# An antibody Fv against a Pseudomonas immunity protein 30 domain-containing protein

Target sequence: MSLKNQLHKYSQLESNTAIDEFTDTLKKMALTGDRQYITEMLSYLDDESENVDVMKDIVGMAESFNVEDYIKAVLDSTIPLAEKSPDWLDYIIYRITNSEQYTTAYKNTLQLHSKKKEISNQLRMFLIRNPEKNKSIEFILQ

Starting Fv: VH: EVTLKESGPALVKPTQTLTLTCTFSGFSLSRFIDAVGWIRQPPGKALEWLANIDSKNHNFYNPSLKNRLTISKDTSKNQVVLTMTNMDPVDTATYYCARDEGFTKIVWGQGTMVTVSS VL: DIQMTQSPSSLSASVGDRVTITCLASEDKNAPAAWYQQKPGKAPKLLIYANDHLESGVPSRFSGSGSGTDYTLTISSLQPEDFATYYCQQDDFGIVTFGGGTKVEIK

The predicted pose of the binder on its target:
């Protein structure tokens, strides 16, 4: 069974066993270093989930990949997350903008992104909710 | 104007369960990054975070105290309730209700002193 | 979980002095940091959030800085009303951690 199918199998998080298997699968995906898994992990973020510790593990495991792969995956996931899980998206963007290294990578990768305009609009909405991040967002959108 | 007001007993005997209620006003918990919870401070000692609850009833607990704590919310009354089991004299502290406006922006109530003694 | 080690635990300084208080996070995370001032008998008051953002109404002599694991609060010219205990704090996905506090005494 592929790691993607295994992650999906346990994604309902309905028992301690399912939670443990889901988390173990995240670790296996991270150990591969294969960037395709980052987008897969982020797709399971859910603002309505009762399993906040698991949601935290998803973001933490995604952050364990190298900066460029992580940032690319966040950009690729931004529009789906804005629709499904805007609160987790705010957490991710806030954490990125709290790091100069991650903020710079975000800016550079956004410039070349096919959905640059749409993602930039999401950052402007983020700024309305988080006005203290004005300098970081203006830097990104230059 | 944001207000947070703590209520509960000033004195609790060892082994009893403490119940504290925070009544708040002036804000809506519309996002889960916006939470209400509890922080305590023993006399002359450092601040210790206990628990938060967000707009979607996600509970966050201090890992060292998790087995003793339960936090809940009554949205119809704008209240957050903390219970802490098996109280001990070392739990004597000022207990603060606090709103976390997200990303390290904590706004504090006035606090209520709870003494645990025979 | 992040542990915050705050130093010094206390200090004495004269009015007009530059005071620096430090916090070390046990892990290099993207978690935002804040600083609080607490006067005797009062609840803590927010000074700095998001590492370096000054809260509205806080005097400009207060500043925050930091990256990675090292965070500082600076008072550029200490005033008599700055006698207080100061706490650093981080928030990592809803888990809140405070430093041990620094008591500032005016000579």
């Amino acid at each position: 069974m592929s790691l993607k199918n295994q992650l999906h199998k346990y994604s309902q998080l309905e028992s301690n066993t399912a939670i443990d298997e889901f988390t173990d699968t995240l670790k296996k995906m991270a150990l591969t270093g294969d960037r395709q898994y980052i987008t897969e992990m982020l797709s399971y973020l859910d603002d309505e989930s009762e399993n906040v510790d698991v949601m935290k593990d998803i973001v933490g495991m995604a952050e364990s990949f190298n900066v460029e792969d992580y940032i690319k995956a966040v950009l690729d996931s931004t529009i789906p997350l804005a629709e499904k899980s805007p609160d987790w998206l705010d957490y991710i963007i806030y954490r990125i903008t709290n790091s100069e290294q991650y903020t710079t990578a975000y800016k550079n990768t956004l410039q070349l992104h096919s959905k640059k305009k749409e993602i930039s609009n999401q950052l402007r909405m983020f700024l309305i909710r988080n006005p203290e991040k004005n300098k970081s967002i203006e830097f990104i959108l230059q | 104007e944001v207000t947070l007001k703590e209520s509960g007993p000033a004195l609790v005997k060892p082994t009893q369960t403490l119940t504290l209620t925070c009544t708040f006003s002036g804000f809506s918990l519309s996002r889960f990054i916006d939470a209400v919870g509890w922080i305590r401070q023993p006399p002359g000692k450092a601040l210790e975070w206990l628990a938060n609850i967000d707009s979607k009833n996600h509970n966050f607990y201090n890992p060292s105290l998790k087995n003793r704590l339960t936090i809940s919310k009554d949205t119809s009354k704008n209240q957050v309730v903390l219970t802490m089991t098996n109280m001990d004299p070392v739990d004597t502290a000022t207990y603060y209700c606090a709103r976390d406006e997200g990303f390290t922006k904590i706004v504090w109530g006035q606090g209520t002193m709870v003494t645990v003694s025979s | 979980d992040i542990q915050m080690t705050q130093s010094p635990s206390s200090l004495s300084a004269s009015v007009g002095d530059r005071v620096t208080i430090t916090c070390l996070a046990s892990e290099d995370k993207n978690a935002p940091a804040a600083w609080y001032q607490q006067k005797p008998g009062k609840a803590p008051k927010l000074l700095i959030y998001a590492n370096d953002h000054l809260e509205s109404g806080v005097p400009s002599r207060f500043s925050g800085s930091g990256s990675g694991t090292d965070y500082t609060l600076t008072i550029s010219s200490l005033q008599p009303e700055d006698f207080a205990t100061y706490y650093c704090q981080q928030d990592d996905f809803g888990i809140v951690t405070f430093g041990g506090g620094t008591k500032v005494e005016i000579k």

The target site is largely helical. W88, Y91 and Y94 form an aromatic patch, with an acidic loop around D47–E50 and the V52–E63 helix to one side. R95, N98, Y102 and E132 extend the surface.

Binder residues carry H: or L: for the heavy or light chain and are numbered sequentially along each. Target residues have no prefix. All structures and changes in binding are computed, and none has been measured experimentally.

## The aromatic patch and its borders

The first variant is H:I33W/L:D92F. In the starting design, H:I33 rests against Y91 and L:D92 forms a salt bridge with R95. The pair is predicted to be strongly deleterious. No reliable pose emerges, and although either larger side chain might crowd the interface, their effects cannot be separated.

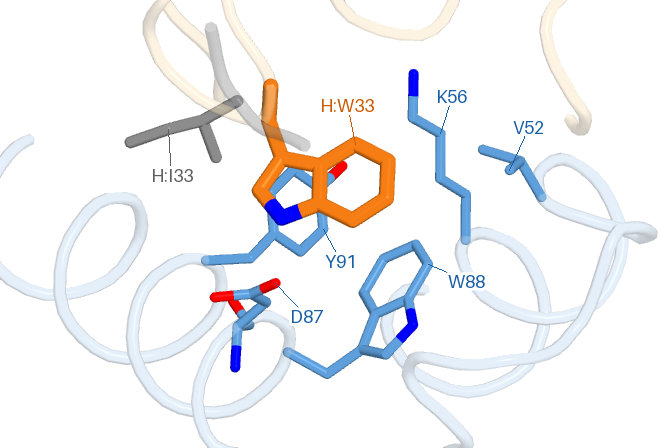
H:I33W near W88 and Y91, with the old side chain gray, the new one orange and target residues blue. Each close-up shows one of several predicted models, with close polar atoms joined by dashes; only those that persist from model to model count as bonds in the text.

H:H58K/L:A31E replaces a histidine that touches V52 and hydrogen-bonds to the S49 backbone, and an alanine whose backbone bonds to N98. It is predicted to be severely damaging. The complex cannot be modelled with confidence, so no contacts explain why.

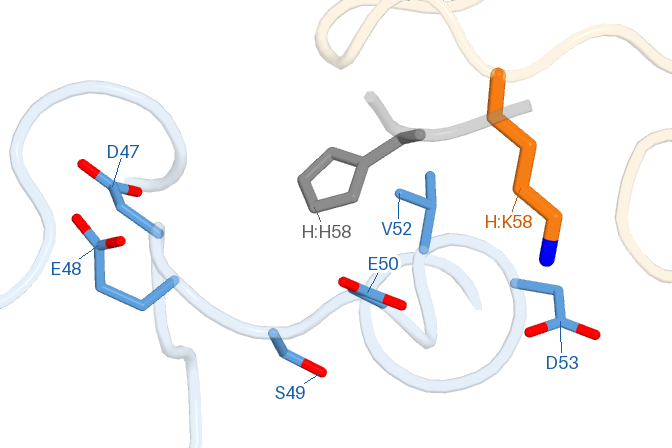
H:H58K beside S49, E50 and V52.

H:F32L removes a ring that lies against D87, W88 and Y91. The predicted effect is neutral, and the starting design stays. In a shifted pose, leucine meets Y94 and H:D100 gains a salt bridge with R95, which may offset the lost aromatic packing.

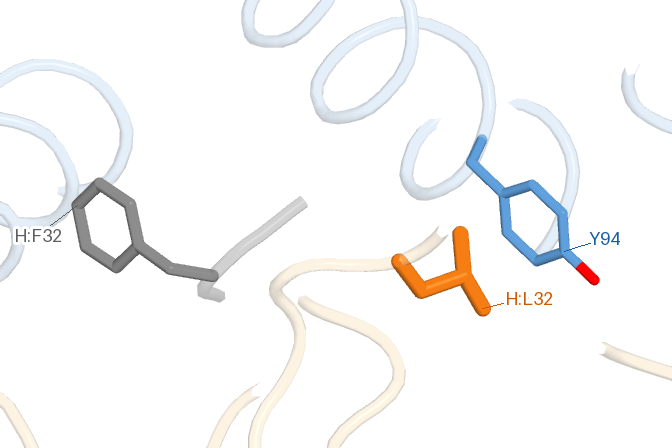
H:F32L beside Y94, with the old binder laid onto the new pose.

In H:F103Y/L:N30L, the original phenylalanine touches Y91 and Y94, while the asparagine touches R95 and bonds through its backbone to N98. This variant is predicted to be strongly beneficial and becomes the working design. The pose shifts, and H:Y103 contacts Y91 and hydrogen-bonds to K56. L:L30 keeps the asparagine's contacts and adds E63 and Y102, while H:R31 leaves the like-charged R129. Better nonpolar packing, the new hydroxyl and reduced repulsion could all contribute, so neither mutation takes sole credit.

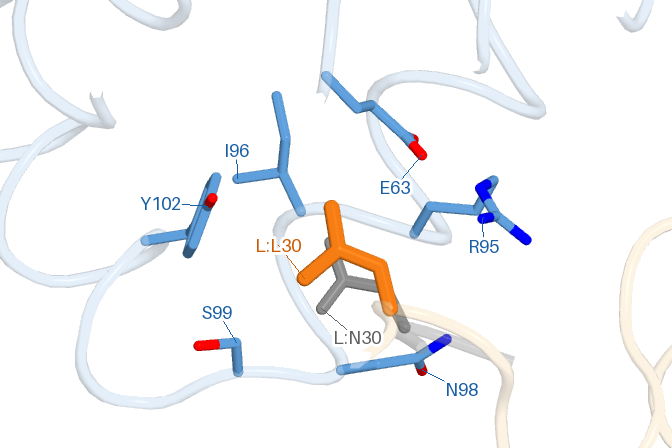
L:N30L among E63, R95, N98 and Y102.

## CDR-H1 at D87 and CDR-L1 at Y102

H:F32R replaces a ring that now touches D87 and W88. The mutation is predicted to be deleterious. Arginine forms a salt bridge with D87 and bonds to the D47 backbone, but these polar contacts apparently do not repay the loss of packing against W88.

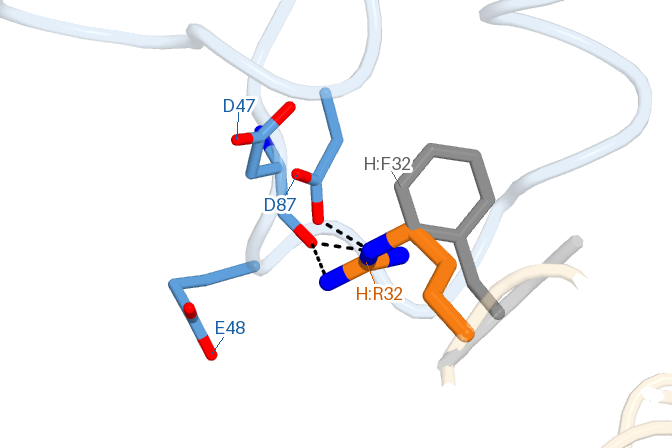
H:F32R near D47, E48 and D87, with the old binder laid onto the new pose.

H:F32L/L:L30G changes the same ring, along with the leucine lying against E63, R95 and Y102. Together they are predicted to be very damaging, and no dependable pose results. Glycine removes the side chain and may loosen the loop, though H:F32L could also cost more here than in the starting design.

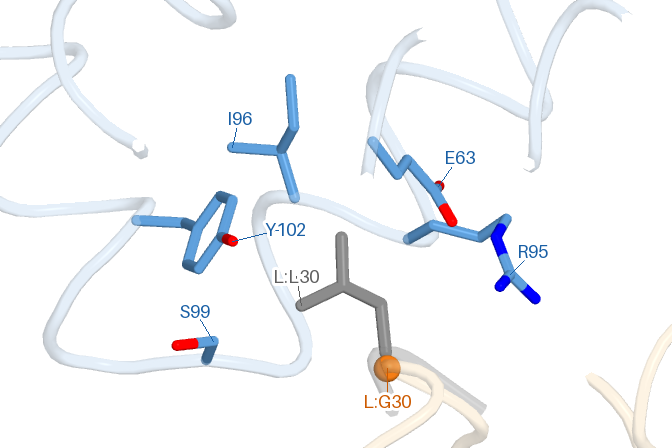
L:L30G near E63, R95 and Y102, with the variant laid onto the earlier design's pose.

H:F32L/L:A31L again removes the ring at D87 and W88, and enlarges an alanine that only grazes R95 and N98. This combination is predicted to be deleterious. The Fv adopts a different pose in which neither leucine holds a steady contact, suggesting that added hydrophobic bulk at L:31 finds nothing useful to fill.

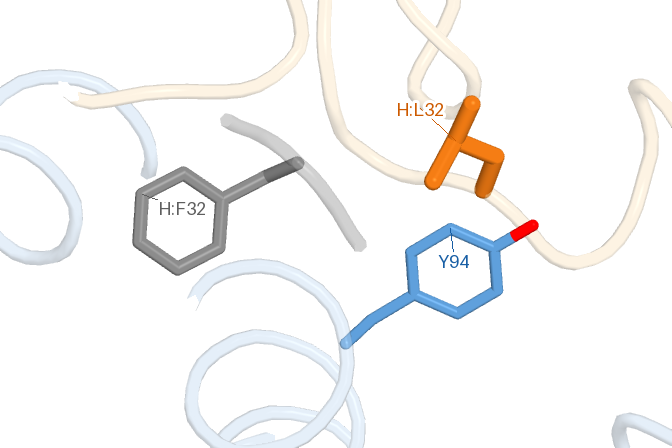
H:F32L and Y94, with the old binder laid onto the new pose.

L:L30W alone alters the leucine at E63, R95 and Y102. It is predicted to be strongly damaging. The pose shifts, tryptophan meets K27, L31 and M61 instead, and CDR-H2 loses contacts with V52 and K56. The indole is probably too large for the space leucine occupies.

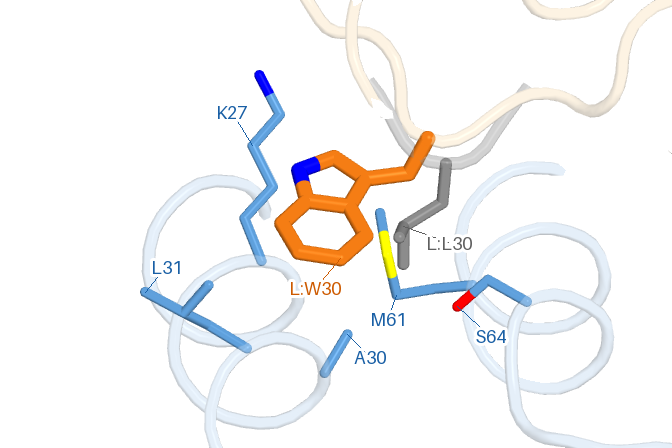
L:L30W near K27, L31 and M61, with the old binder laid onto the new pose.

## Around Y94, R95 and N98

H:T104D/L:D92I replaces a threonine touching Y94 and the aspartate paired with R95. Predicted to be advantageous, both mutations enter the working design. Neither new residue contacts the target steadily, but H:F60 gains V52 and D53, and L:F93 gains G60 while losing a backbone bond to K56. The benefit may come indirectly from this repacking, and the L:D92 salt bridge appears dispensable.

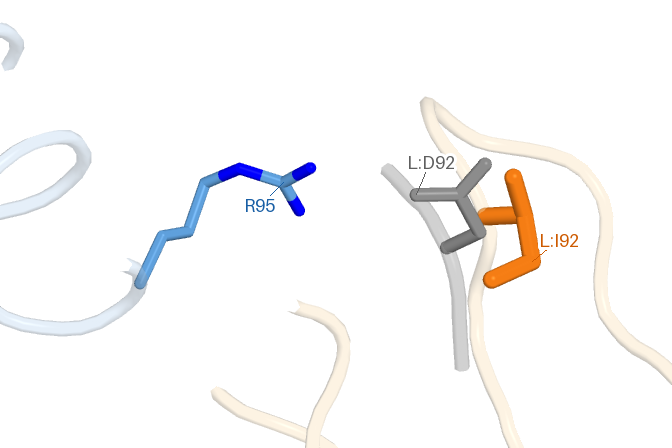
L:D92I beside R95.

L:L30E/L:A31D puts acids in place of the leucine at E63, R95 and Y102 and the alanine brushing R95 and N98. The result is predicted to be highly deleterious, with no trustworthy pose. Lost leucine packing and repulsion from E63 plausibly outweigh any attraction to R95.

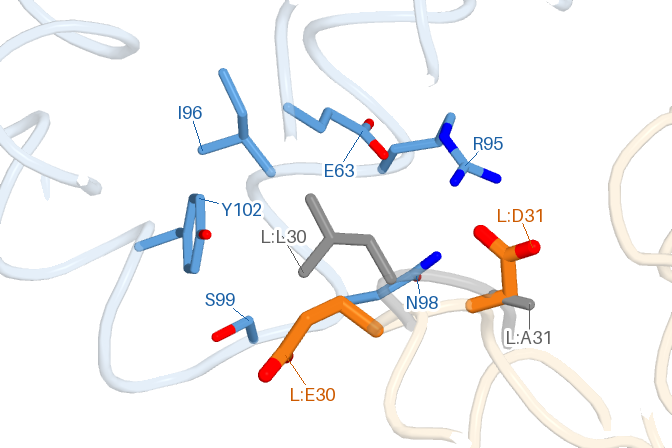
L:L30E/L:A31D near E63, R95, N98 and Y102, with the variant laid onto the earlier design's pose.

L:P32S changes a proline that sits against N98. The mutation is predicted to be beneficial and is carried forward. Serine touches the same residue, so the contacts do not explain the gain. Releasing proline's backbone constraint is one possibility.

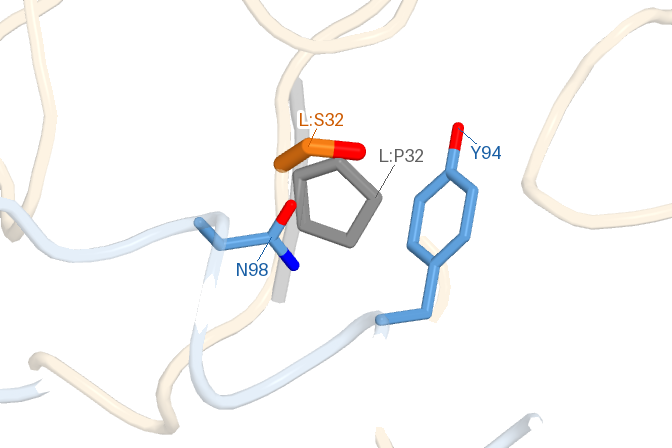
L:P32S beside Y94 and N98.

L:L30R/L:A31E replaces the leucine at E63, R95 and Y102 and an alanine now in faint contact with N98. This pair is predicted to be severely damaging. Salt bridges do form, from L:R30 to E63 and from L:E31 to R95. However, the arginine also sits near the positive R95, and H:F60 loses D53 and K56. Such a mixed-charge surface may suit a neutral side chain better.

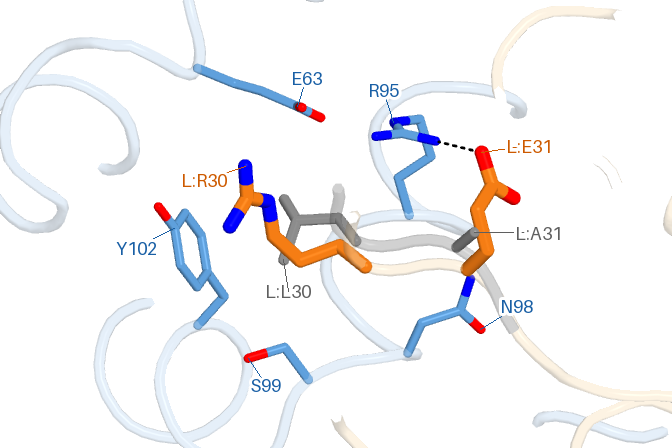
L:L30R/L:A31E among E63, R95, N98 and Y102.

H:D54Y/L:S32Y substitutes an aspartate that scarcely reaches V52 and the serine against N98. The variant is predicted to be strongly deleterious. H:Y54 only skims K56, and although L:Y32 adds Y94, H:R31 loses D87 and H:F32 loses V52 and K56. The added bulk may unseat CDR-H1.

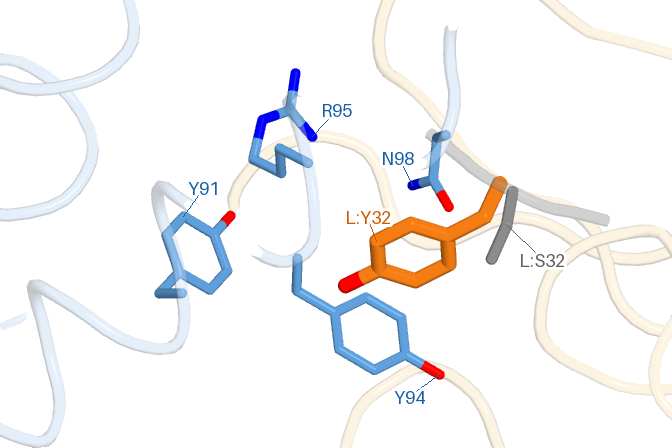
L:S32Y near Y91, Y94, R95 and N98.

## The rings surrounding Y91

In H:K56N/H:Y103F, the original lysine touches V52 and bonds to the D47 backbone, while the tyrosine now lies against Y91 and Y94 and bonds to the Y91 backbone. The change is predicted to be very damaging. Asparagine keeps the D47 bond but loses V52, and phenylalanine keeps the packing but loses the hydrogen bond. The salt bridge from H:K105 to E132 also disappears. The hydroxyl may matter, though this variant does not isolate it.

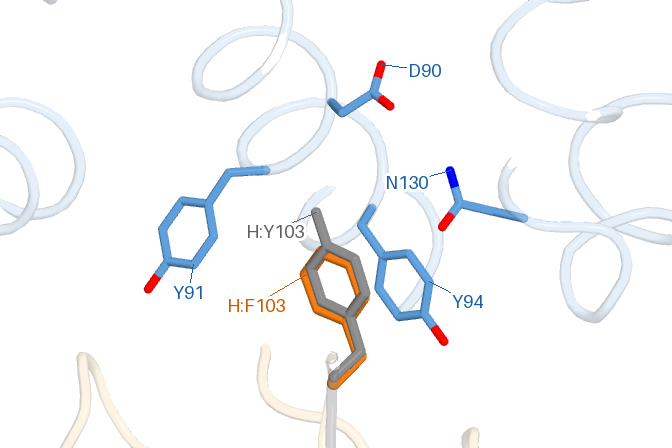
H:Y103F near D90, Y91, Y94 and N130.

H:F32R/H:Y103W changes that same tyrosine and a phenylalanine now nestled among V52, K56, D87, W88 and Y91. It is predicted to be deleterious. Tryptophan retains Y91 and Y94 and bonds to N130 instead of the Y91 backbone, while arginine keeps only D87. H:I33 also loses Y91, so thinner packing over the aromatic patch is a likely cause.

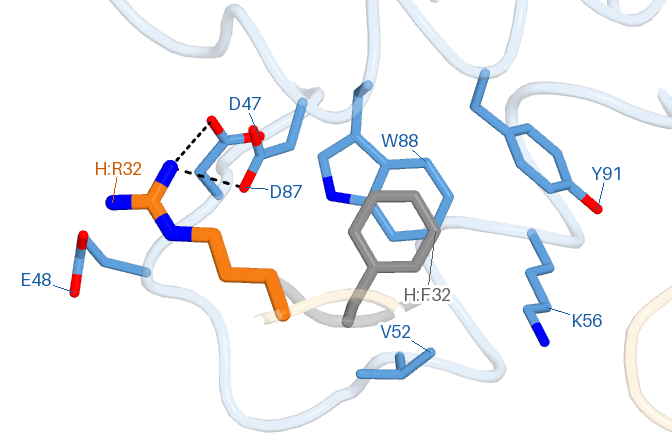
H:F32R with V52, K56, D87, W88 and Y91.

L:F93Y adds a hydroxyl to a ring contacting K56, V59, G60, Y91 and R95. It is predicted to be tolerated without gain, leaving the working design unchanged. Tyrosine hydrogen-bonds to E63 and R95 but gives up K56, V59 and Y91, apparently an even trade.

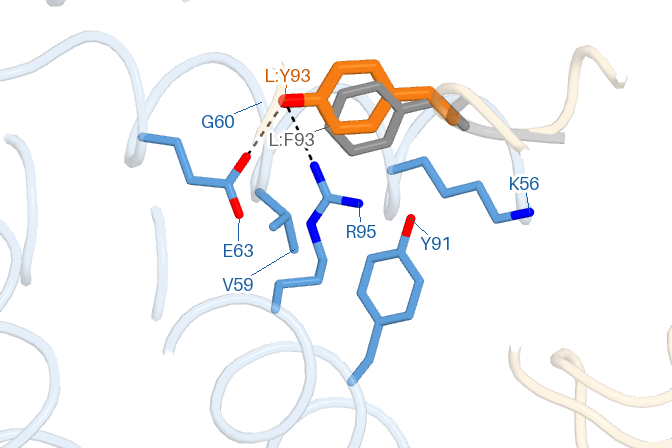
L:F93Y among V59, G60, E63, Y91 and R95.

## What the site favors

The best design overall carries H:F103Y/H:T104D/L:N30L/L:P32S/L:D92I. Its interface is modelled with confidence, and it is predicted to bind far better than the start.

Final Fv: VH: EVTLKESGPALVKPTQTLTLTCTFSGFSLSRFIDAVGWIRQPPGKALEWLANIDSKNHNFYNPSLKNRLTISKDTSKNQVVLTMTNMDPVDTATYYCARDEGYDKIVWGQGTMVTVSS VL: DIQMTQSPSSLSASVGDRVTITCLASEDKLASAAWYQQKPGKAPKLLIYANDHLESGVPSRFSGSGSGTDYTLTISSLQPEDFATYYCQQDIFGIVTFGGGTKVEIK

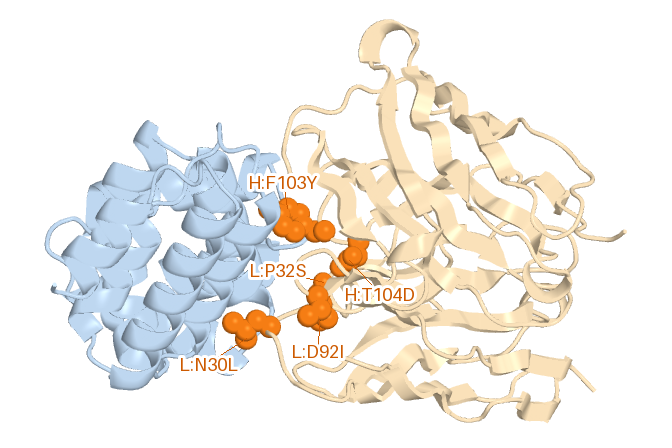
The final complex, with the target pale blue, the binder pale orange and side chains that differ from the start as orange spheres.

The predictions favor aromatic packing around Y91: phenylalanine at H:32, tyrosine at H:103, and phenylalanine or tyrosine at L:93. H:K56, H:H58 and H:F60 cover V52 and its surroundings, while H:K105, L:Y49 and L:H53 meet E132. In CDR-L1, the favored residues are a medium-sized, nonpolar leucine at L:30, between E63, R95 and Y102, and a small serine at L:32 beside N98. Support for H:Y103, H:D104 and L:I92 comes only from paired mutations.

The predictions disfavor tryptophan at L:30 and arginine at H:32. Paired mutations also argue, less directly, against glycine or charge at L:30, acids or leucine at L:31, and tyrosines at H:54 and L:32 together. On this surface, new salt bridges are not expected to improve a design when they come at the cost of established packing.